# Mutating a nanobody against a TfoX C-terminal domain-containing protein

The target is a bacterial TfoX C-terminal domain-containing protein.

Target sequence: MPIDTRPVGQLKNIGPTVARRLMEIGVITRQDLEAVGPAAAYRHISANHPGKHLPVCYYLYSLEGALRDQHWNEIPEEVKRTLQEQVV

Starting nanobody, numbered sequentially rather than by an antibody scheme: DVQLVESGGGLVQPGGSLRLSCAASGFTLSTYTTSWFRQAPGKEREFIGAIHKGNGRAYYADSEKGRFTISRDNSKNTLYLQMNSLRPEDTAVYYCAAIRLDPRDPGRRIAYWGQGTLVTVSS

Predicted structure:
Amino acid sequence: MPIDTRPVGQLKNIGPTVARRLMEIGVITRQDLEAVGPAAAYRHISANHPGKHLPVCYYLYSLEGALRDQHWNEIPEEVKRTLQEQVV
Amino acid sequence: DVQLVESGGGLVQPGGSLRLSCAASGFTLSTYTTSWFRQAPGKEREFIGAIHKGNGRAYYADSEKGRFTISRDNSKNTLYLQMNSLRPEDTAVYYCAAIRLDPRDPGRRIAYWGQGTLVTVSS
């Protein structure tokens, strides 16, 4: 598929709450999420919800897994490390 | 000057309908993902749905039950929200927004917001 326009709520690991928070920042489709990347998406979501505790690792792994079509708990440890470095 | 102005709010009886408008000036709506939100008293702002900048399709929050329809008229640079079968719990201030992200700079989100229009659903 040259362009994947699936809504973010149809992606693996992404339930209604995360999908809503992505759409609130303008990330509607898989293509949008891929263009922004998990770290930047988390930063925008966090900025949009000041004072809320939004678990950074859960968001990073769920979003990366959504792009990989992988369960969030199956993300390789090297990838997890790289994602964590992008938000620090 | 960039501006979004909502209109069409008011008092309506349960079961009634309203159409909200959001007129943009100073920029082209279709180059942004354009969205409706609402905020009821004492509650967090709630996403209703959006028209995607790329494909022009409407996407709705999962909690929305198919009573609301979002559309855009590019010739009038205006976003619409058609609300049907209104209930008292739909009482809120309704906001439109136009959002564009820069994926190369996470601090660069362009978001324009309207002032809001009040919808009251009451007998």
């Amino acid at each position: 598929m040259p362009i994947d326009t699936r809504p973010v709520g149809q992606l693996k690991n992404i339930g209604p709450t995360v999908a809503r928070r992505l759409m609130e920042i303008g990330v509607i489709t898989r293509q949008d999420l891929e263009a922004v990347g998990p770290a930047a998406a988390y930063r925008h979501i966090s900025a949009n919800h000041p004072g809320k505790h939004l678990p950074v690792c859960y968001y990073l792994y769920s979003l990366e897994g959504a792009l990989r079509d992988q369960h969030w708990n199956e993300i390789p440890e090297e990838v997890k490390r790289t994602l964590q470095e992008q938000v620090v | 000057d960039v501006q979004l102005v909502e209109s069409g709010g008011g008092l309506v009886q349960p079961g009634g309908s309203l159409r909200l408008s959001c007129a943009a000036s100073g920029f082209t709506l279709s180059t942004y993902t354009t969205s409706w939100f609402r905020q009821a008293p004492g509650k967090e702002r709630e996403f209703i749905g959006a028209i995607h900048k790329g494909n022009g399709r409407a996407y709705y929050a999962d909690s929305e039950k198919g009573r609301f329809t979002i559309s855009r008229d590019n010739s009038k640079n205006t976003l619409y929200l058609q609300m049907n079968s209104l209930r008292p719990e739909d009482t809120a201030v309704y906001y439109c927004a136009a959002i564009r992200l820069d994926p190369r700079d996470p601090g660069r989100r362009i978001a324009y917001w309207g002032q809001g229009t009040l919808v009251t659903v009451s007998s």

Every structure and binding outcome described here comes from computation, not experiment.

## 1. G54D

Problem: What does G54D, in the binder's CDR2 loop, do to the starting design?

Solution: Predicted affinity is essentially unchanged, so the starting nanobody remains the working design. Gly54 has no steady contact with the target. Asp54 puts a negative charge near target Asp32, and the binder's Lys53 loses its salt bridge to that residue. These changes look unfavorable and do not explain the even result.

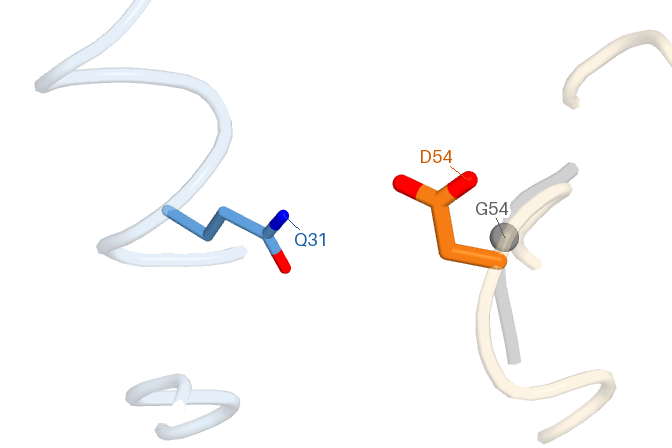
G54D beside target Gln31, with the old residue in gray, the new side chain in orange and the target in blue. Dashes in these pictures mark polar contacts in a single prediction; the text counts only contacts that most of the models share.

## 2. T31R/K53G/L101R

Problem: How does T31R/K53G/L101R, with a mutation in each CDR, compare?

Solution: It scores below the working design. Position 31 makes no lasting contact either way, and Gly53 gives up the salt bridge to target Asp32. Leu101 rests against target Ile25, Val36 and His44, whereas Arg101 only grazes target Ala35. The binder shifts, bringing its Ile99 onto target Ile25 and Gly26. A charge may suit this largely nonpolar patch poorly, but no mutation can be singled out.

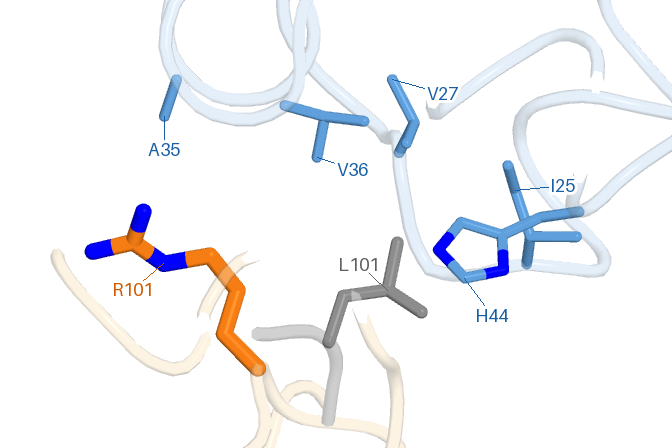
L101R with target Ile25, Val27, Ala35, Val36 and His44.

## 3. K53P/N55F/Y59L

Problem: What follows from K53P/N55F/Y59L, all in CDR2?

Solution: Predicted affinity decreases sharply. In the working design, Lys53 pairs with target Asp32, Asn55 brushes target Thr5 and Thr29, and Tyr59 lies against target Pro7 and Ile28. The variant cannot be placed reliably on the target, so its contacts are unknown. The lost charge, the altered packing and proline's constraint on the backbone could each contribute.

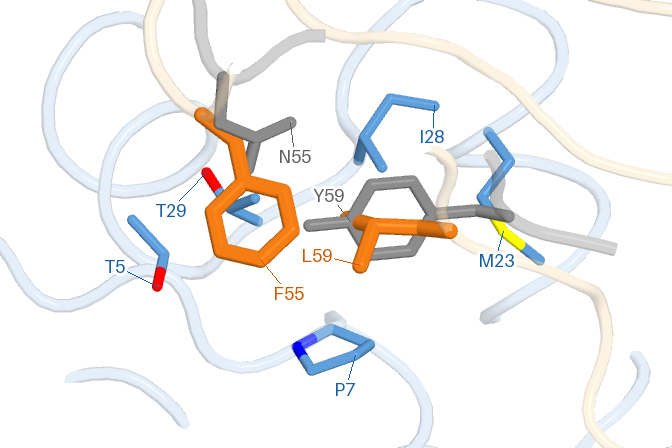
Y59L and N55F with target Thr5, Pro7, Met23, Ile28 and Thr29.

## 4. T33S

Problem: T33S removes a methyl group from CDR1. What is the effect?

Solution: The variant scores about level with the working design and is not kept. Thr33 sits against target Ile28, while Ser33 only skims target Gly26 and Ile28. The binder's Ile99 gains contact with target Ile25, which may offset the looser fit.

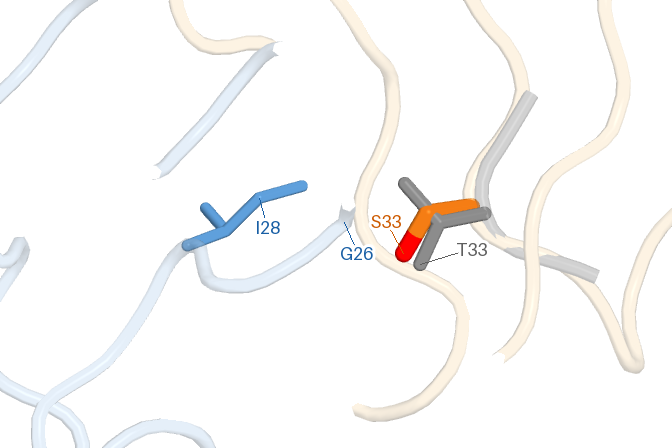
T33S beside target Gly26 and Ile28.

## 5. T33E

Problem: What happens when T33E puts an acid at the same position?

Solution: This variant scores far below the working design, and its bound arrangement is uncertain. Threonine and serine are both small and neutral, so a plausible reading is that the space beside target Ile28 cannot accommodate a longer, charged side chain.

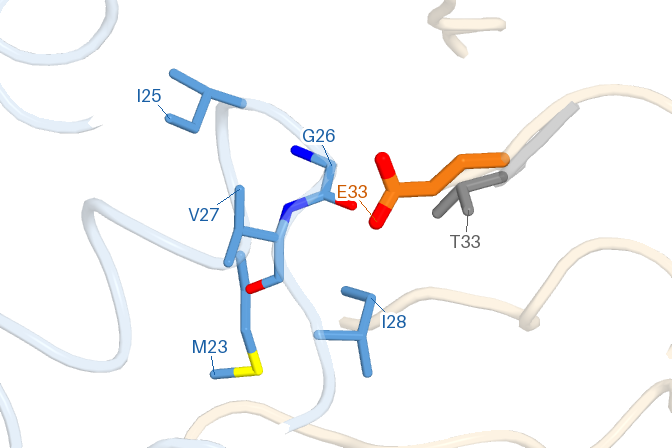
T33E, laid onto the working design's pose, with target Met23, Ile25, Gly26, Val27 and Ile28.

## 6. H52L

Problem: How does the design respond to H52L in CDR2?

Solution: There is a large decrease in predicted affinity. His52 fits against target Ile28, Thr29 and Asp32, and hydrogen-bonds to that aspartate. Leucine offers neither a flat ring nor a polar group, which may be the reason, though the variant yields no dependable model of the complex.

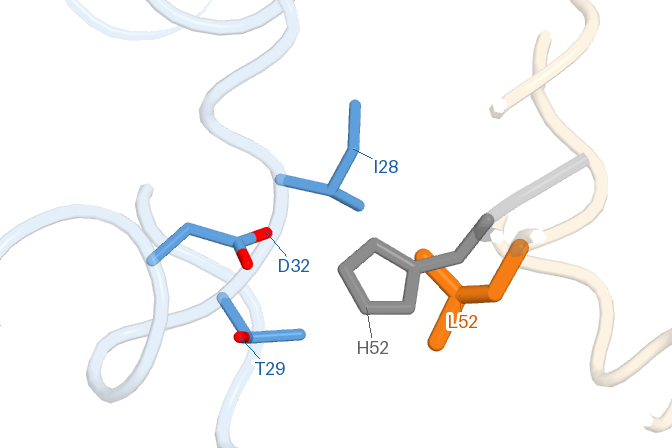
H52L with target Ile28, Thr29 and Asp32.

## 7. K53W

Problem: K53W trades a charge in CDR2 for a large aromatic group. How does it fare?

Solution: Predicted affinity increases, and the variant becomes the working design. The salt bridge from Lys53 to target Asp32 gives way to a hydrogen bond from Trp53. CDR3 also adjusts: Ile99 meets target Ile25, Pro106 meets target Val36, and Leu101 exchanges target His44 for Val27. Tryptophan may help by offering a more rigid hydrogen-bond donor, although the CDR3 packing could matter too.

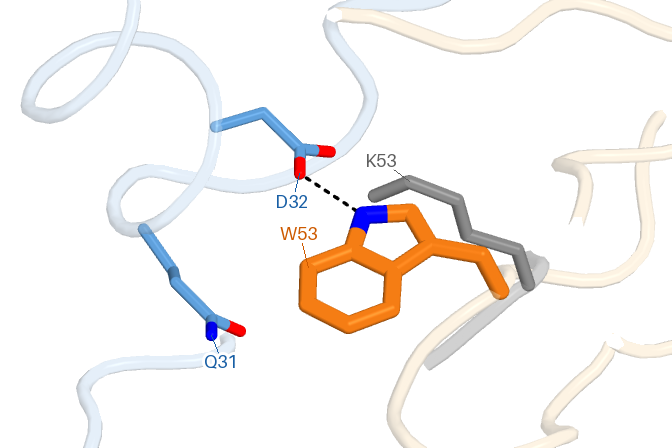
K53W beside target Gln31 and Asp32.

## 8. R109S

Problem: What does shortening a CDR3 side chain with R109S do?

Solution: The variant scores below the working design. Arg109 hydrogen-bonds to the backbone of target Ile25 and lies along both that residue and target His44. Ser109 hardly reaches His44, and the binder's Pro106 loses its backbone hydrogen bond to the same histidine. Serine is probably too short to stand in for arginine.

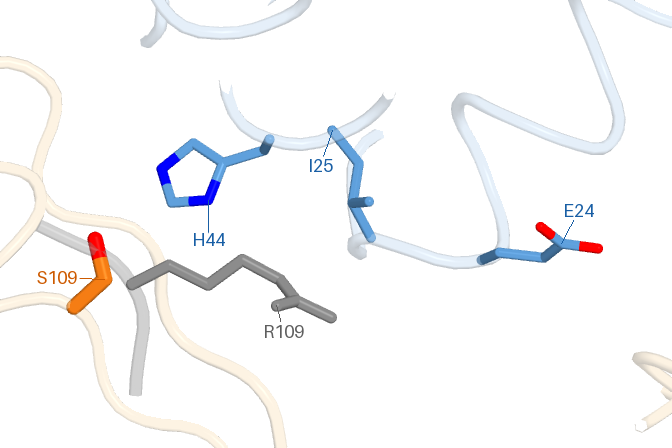
R109S with target Glu24, Ile25 and His44.

## 9. R109Y

Problem: How does an aromatic ring compare at that position, in R109Y?

Solution: Predicted affinity decreases. Tyr109 keeps contact with target His44 but loses both the packing and the backbone hydrogen bond at target Ile25. Elsewhere, the binder's Tyr59 loses a hydrogen bond to the backbone of target Thr5. Bulk alone seems not to replace arginine's reach and donor groups.

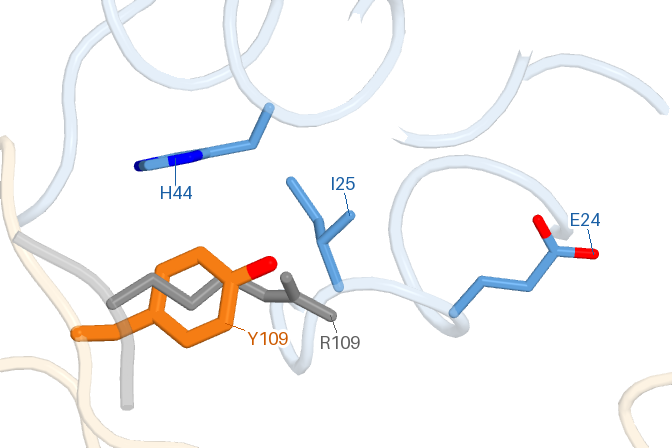
R109Y with target Glu24, Ile25 and His44.

## 10. L101F

Problem: L101F enlarges a nonpolar side chain in CDR3. What is the result?

Solution: It scores above the working design and is carried forward alongside K53W. Phe101 covers target Gly26, Val27 and Val36, just as Leu101 does, so its partners alone do not explain the gain. The broader ring may cover this nonpolar surface more fully.

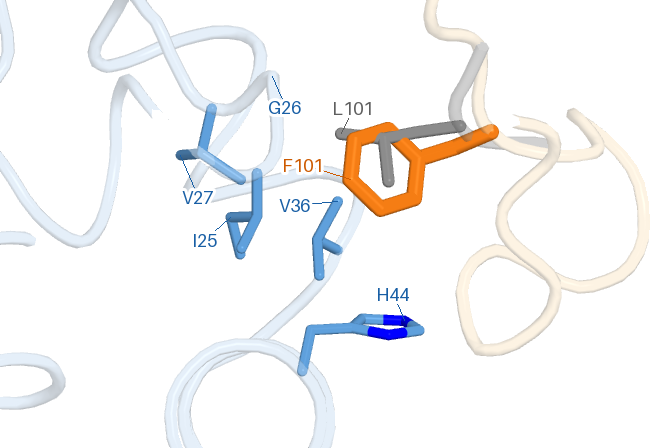
L101F with target Ile25, Gly26, Val27, Val36 and His44.

## 11. G54D/R104S/P106S

Problem: What comes of changing CDR2 and CDR3 together with G54D/R104S/P106S?

Solution: Predicted affinity increases, and all three mutations join the working design. Unlike glycine, Asp54 rests against target Gln31 and hydrogen-bonds to it, while the binder's Arg57 gains a hydrogen bond to target Thr5. Position 104 has no stable contact before or after. Pro106 lies on target Ala35 and Val36, whereas Ser106 only brushes target Val36 and Ala40.

G54D alone makes little difference next to Lys53, so Trp53 may help direct the aspartate toward target Gln31. Its contribution cannot be separated from that of the serines, however.

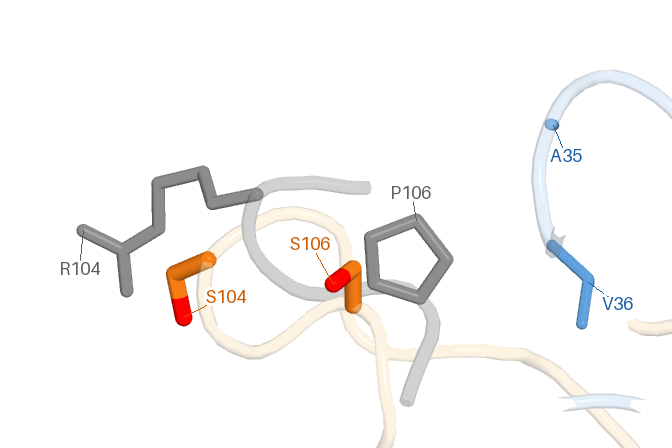
P106S and R104S with target Ala35 and Val36.

## 12. D54P/R108F/R109D

Problem: Where does D54P/R108F/R109D, in the same two loops, stand?

Solution: It scores far below the working design, with no trustworthy placement on the target. The mutations remove Asp54, which bonds to target Gln31; Arg108, which grazes target His44; and Arg109, which engages target Ile25 and His44. Losing both hydrogen-bonding side chains could be responsible, as could the proline or the change in charge.

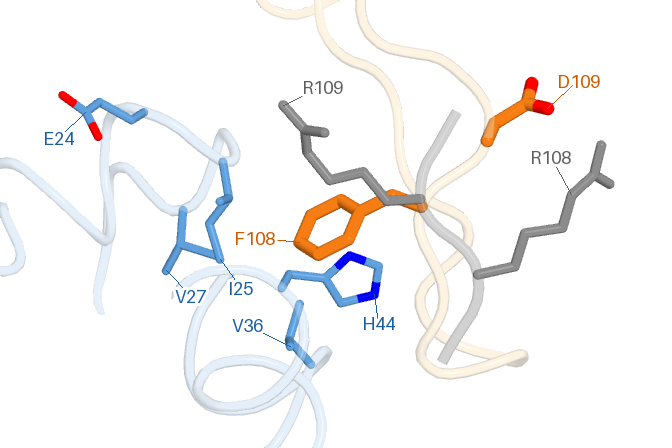
R108F and R109D with target Glu24, Ile25, Val27, Val36 and His44.

## 13. W53R

Problem: W53R returns a positive charge to position 53. What follows?

Solution: Predicted affinity decreases steeply. Arg53 makes no persistent contact, so the hydrogen bond to target Asp32 disappears without a salt bridge to replace it. The binder's Asp54 leaves target Gln31 and sits near the like charge of target Asp32, and Arg57 loses its bond to target Thr5. This suggests that Trp53 helps organize the surrounding loop.

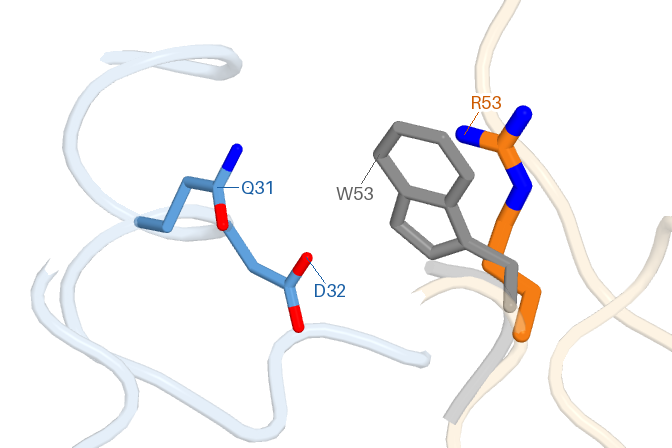
W53R beside target Gln31 and Asp32.

## 14. R57G

Problem: What is the effect of removing a CDR2 side chain with R57G?

Solution: Predicted affinity holds roughly steady, and the working design keeps Arg57. Glycine loses the hydrogen bond to target Thr5 and forms no regular contact in its place. That bond apparently adds little, perhaps because water can satisfy the same groups.

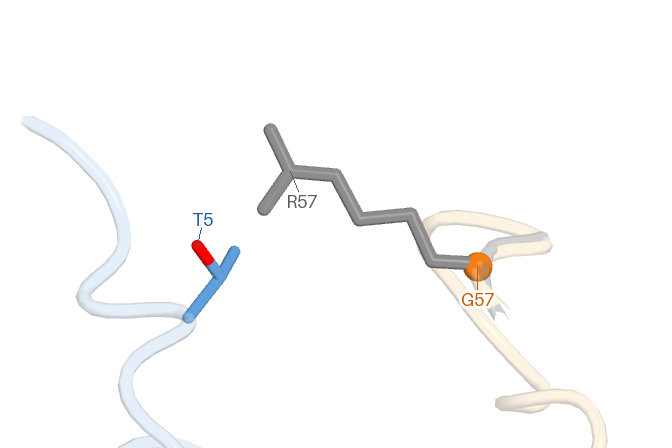
R57G beside target Thr5.

## 15. Y59F

Problem: Y59F takes a hydroxyl group off a CDR2 ring. How does the variant score?

Solution: It scores below the working design. Phe59 preserves tyrosine's packing against target Pro7, Ile28 and Thr29 but cannot hydrogen-bond to the backbone of target Thr5. The hydroxyl therefore appears useful, and a new hydrogen bond from the binder's framework Arg45 to target Asn48 does not make up the difference.

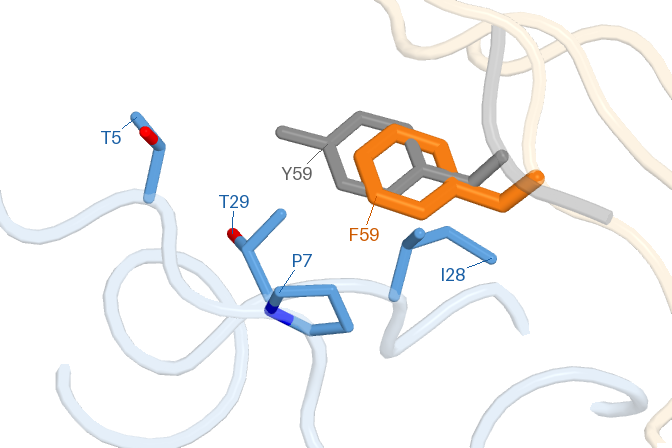
Y59F with target Thr5, Pro7, Ile28 and Thr29.

## 16. Y59M

Problem: What about a flexible nonpolar side chain there, as in Y59M?

Solution: The result is a decrease in predicted affinity. Met59 still touches target Pro7 and Ile28, but loses target Thr29 and the bond to the target's Thr5 backbone. As with phenylalanine, nonpolar contact seems to supply only part of what tyrosine provides.

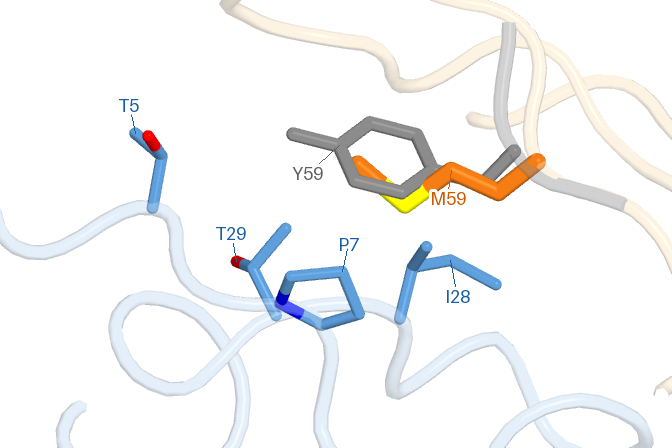
Y59M with target Thr5, Pro7, Ile28 and Thr29.

## 17. D54T

Problem: D54T swaps an acid in CDR2 for a neutral polar residue. What happens?

Solution: The variant scores far below the working design. Thr54 only skims target Gln31, without aspartate's hydrogen bond. The bonds from binder Trp53 to target Asp32 and from binder Arg57 to target Thr5 also vanish, suggesting that Asp54 supports its neighbors' contacts as well as making its own.

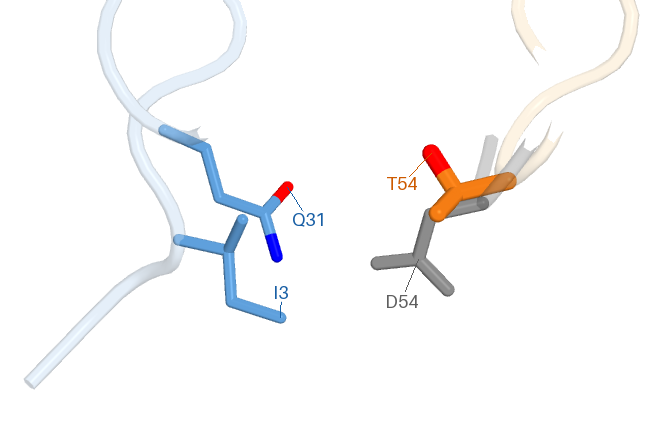
D54T with target Ile3 and Gln31.

## 18. R109N

Problem: How does an amide in CDR3, introduced by R109N, compare?

Solution: Predicted affinity decreases. Asn109 stays against target His44 but loses arginine's packing and backbone hydrogen bond at target Ile25. The binder's Asp54 also fits less closely against target Gln31. Serine, tyrosine and asparagine all fail to engage target Ile25, which points to that interaction as arginine's likely advantage.

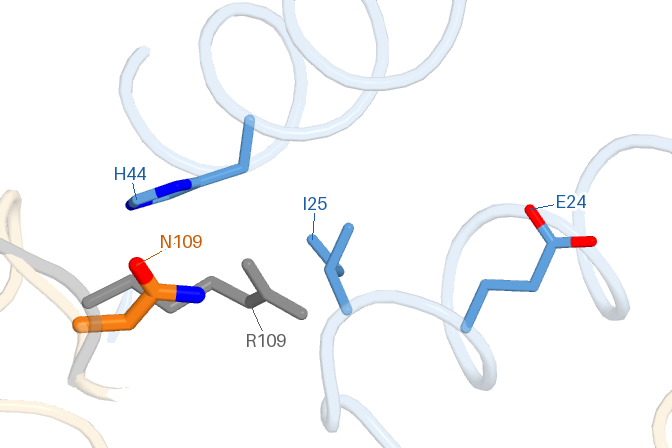
R109N with target Glu24, Ile25 and His44.

## 19. W53L

Problem: What does W53L, which makes position 53 aliphatic, do?

Solution: It brings a large decrease in predicted affinity. Leu53 cannot hydrogen-bond to target Asp32 and finds no steady partner. As with W53R, binder Asp54 parts from target Gln31 and lies near target Asp32, while binder Arg57 releases target Thr5. A new salt bridge from framework Glu44 to target Arg20 does not compensate. Tryptophan's shape and donor group probably matter more than hydrophobicity alone.

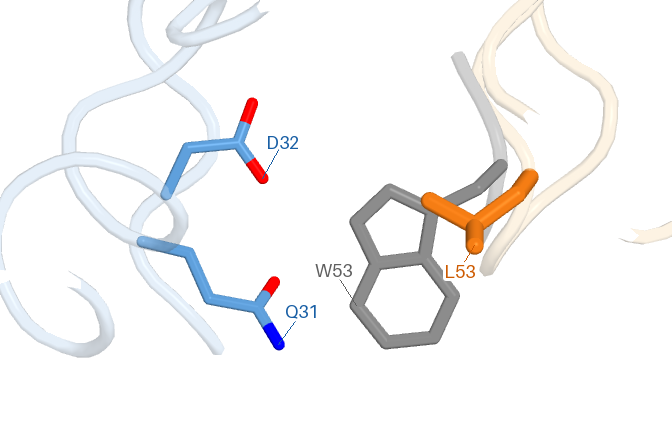
W53L beside target Gln31 and Asp32.

## What the predictions favor

The best design carries K53W/G54D/L101F/R104S/P106S. It scores far above the starting nanobody, and its interface is modelled with confidence.

Final sequence: DVQLVESGGGLVQPGGSLRLSCAASGFTLSTYTTSWFRQAPGKEREFIGAIHWDNGRAYYADSEKGRFTISRDNSKNTLYLQMNSLRPEDTAVYYCAAIRFDPSDSGRRIAYWGQGTLVTVSS

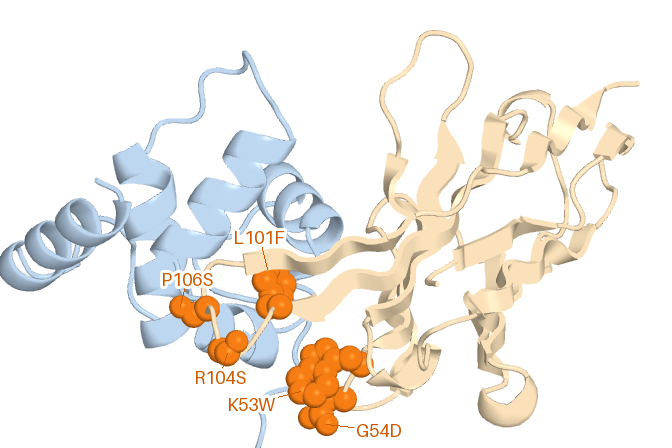
The whole final complex, with the target in pale blue, the binder in pale orange and the side chains that differ from the start as orange spheres.

In CDR2, the predictions favor side chains that combine a close fit with hydrogen bonding: His52 and Trp53 facing target Asp32, Asp54 facing target Gln31, and Tyr59 covering target Pro7, Ile28 and Thr29 while bonding to the target's Thr5 backbone. Trp53 and Asp54 appear to work as a pair, since replacing either disrupts the other's contacts.

In CDR3, they favor an aromatic ring at position 101, over target Gly26, Val27, Val36 and His44, and arginine at 109 to reach the backbone of target Ile25. Serines at 104 and 106 are supported only in combination with Asp54. In CDR1, a small neutral residue at 33 suits the space beside target Ile28.

Other modelled contacts are untested by mutation. Binder Ile99 lies on target Ile25 and Gly26, and binder Gly107 makes a backbone hydrogen bond to target His44. Framework Phe37, Phe47 and Glu44 meet target Glu24, Met23 and Lys52, respectively.

The binder's Arg57 looks dispensable, but the predictions disfavor glutamate at 33, leucine at 52, arginine or leucine at 53, threonine at 54, and replacements at 59 or 109 that give up hydrogen bonds to the target's backbone.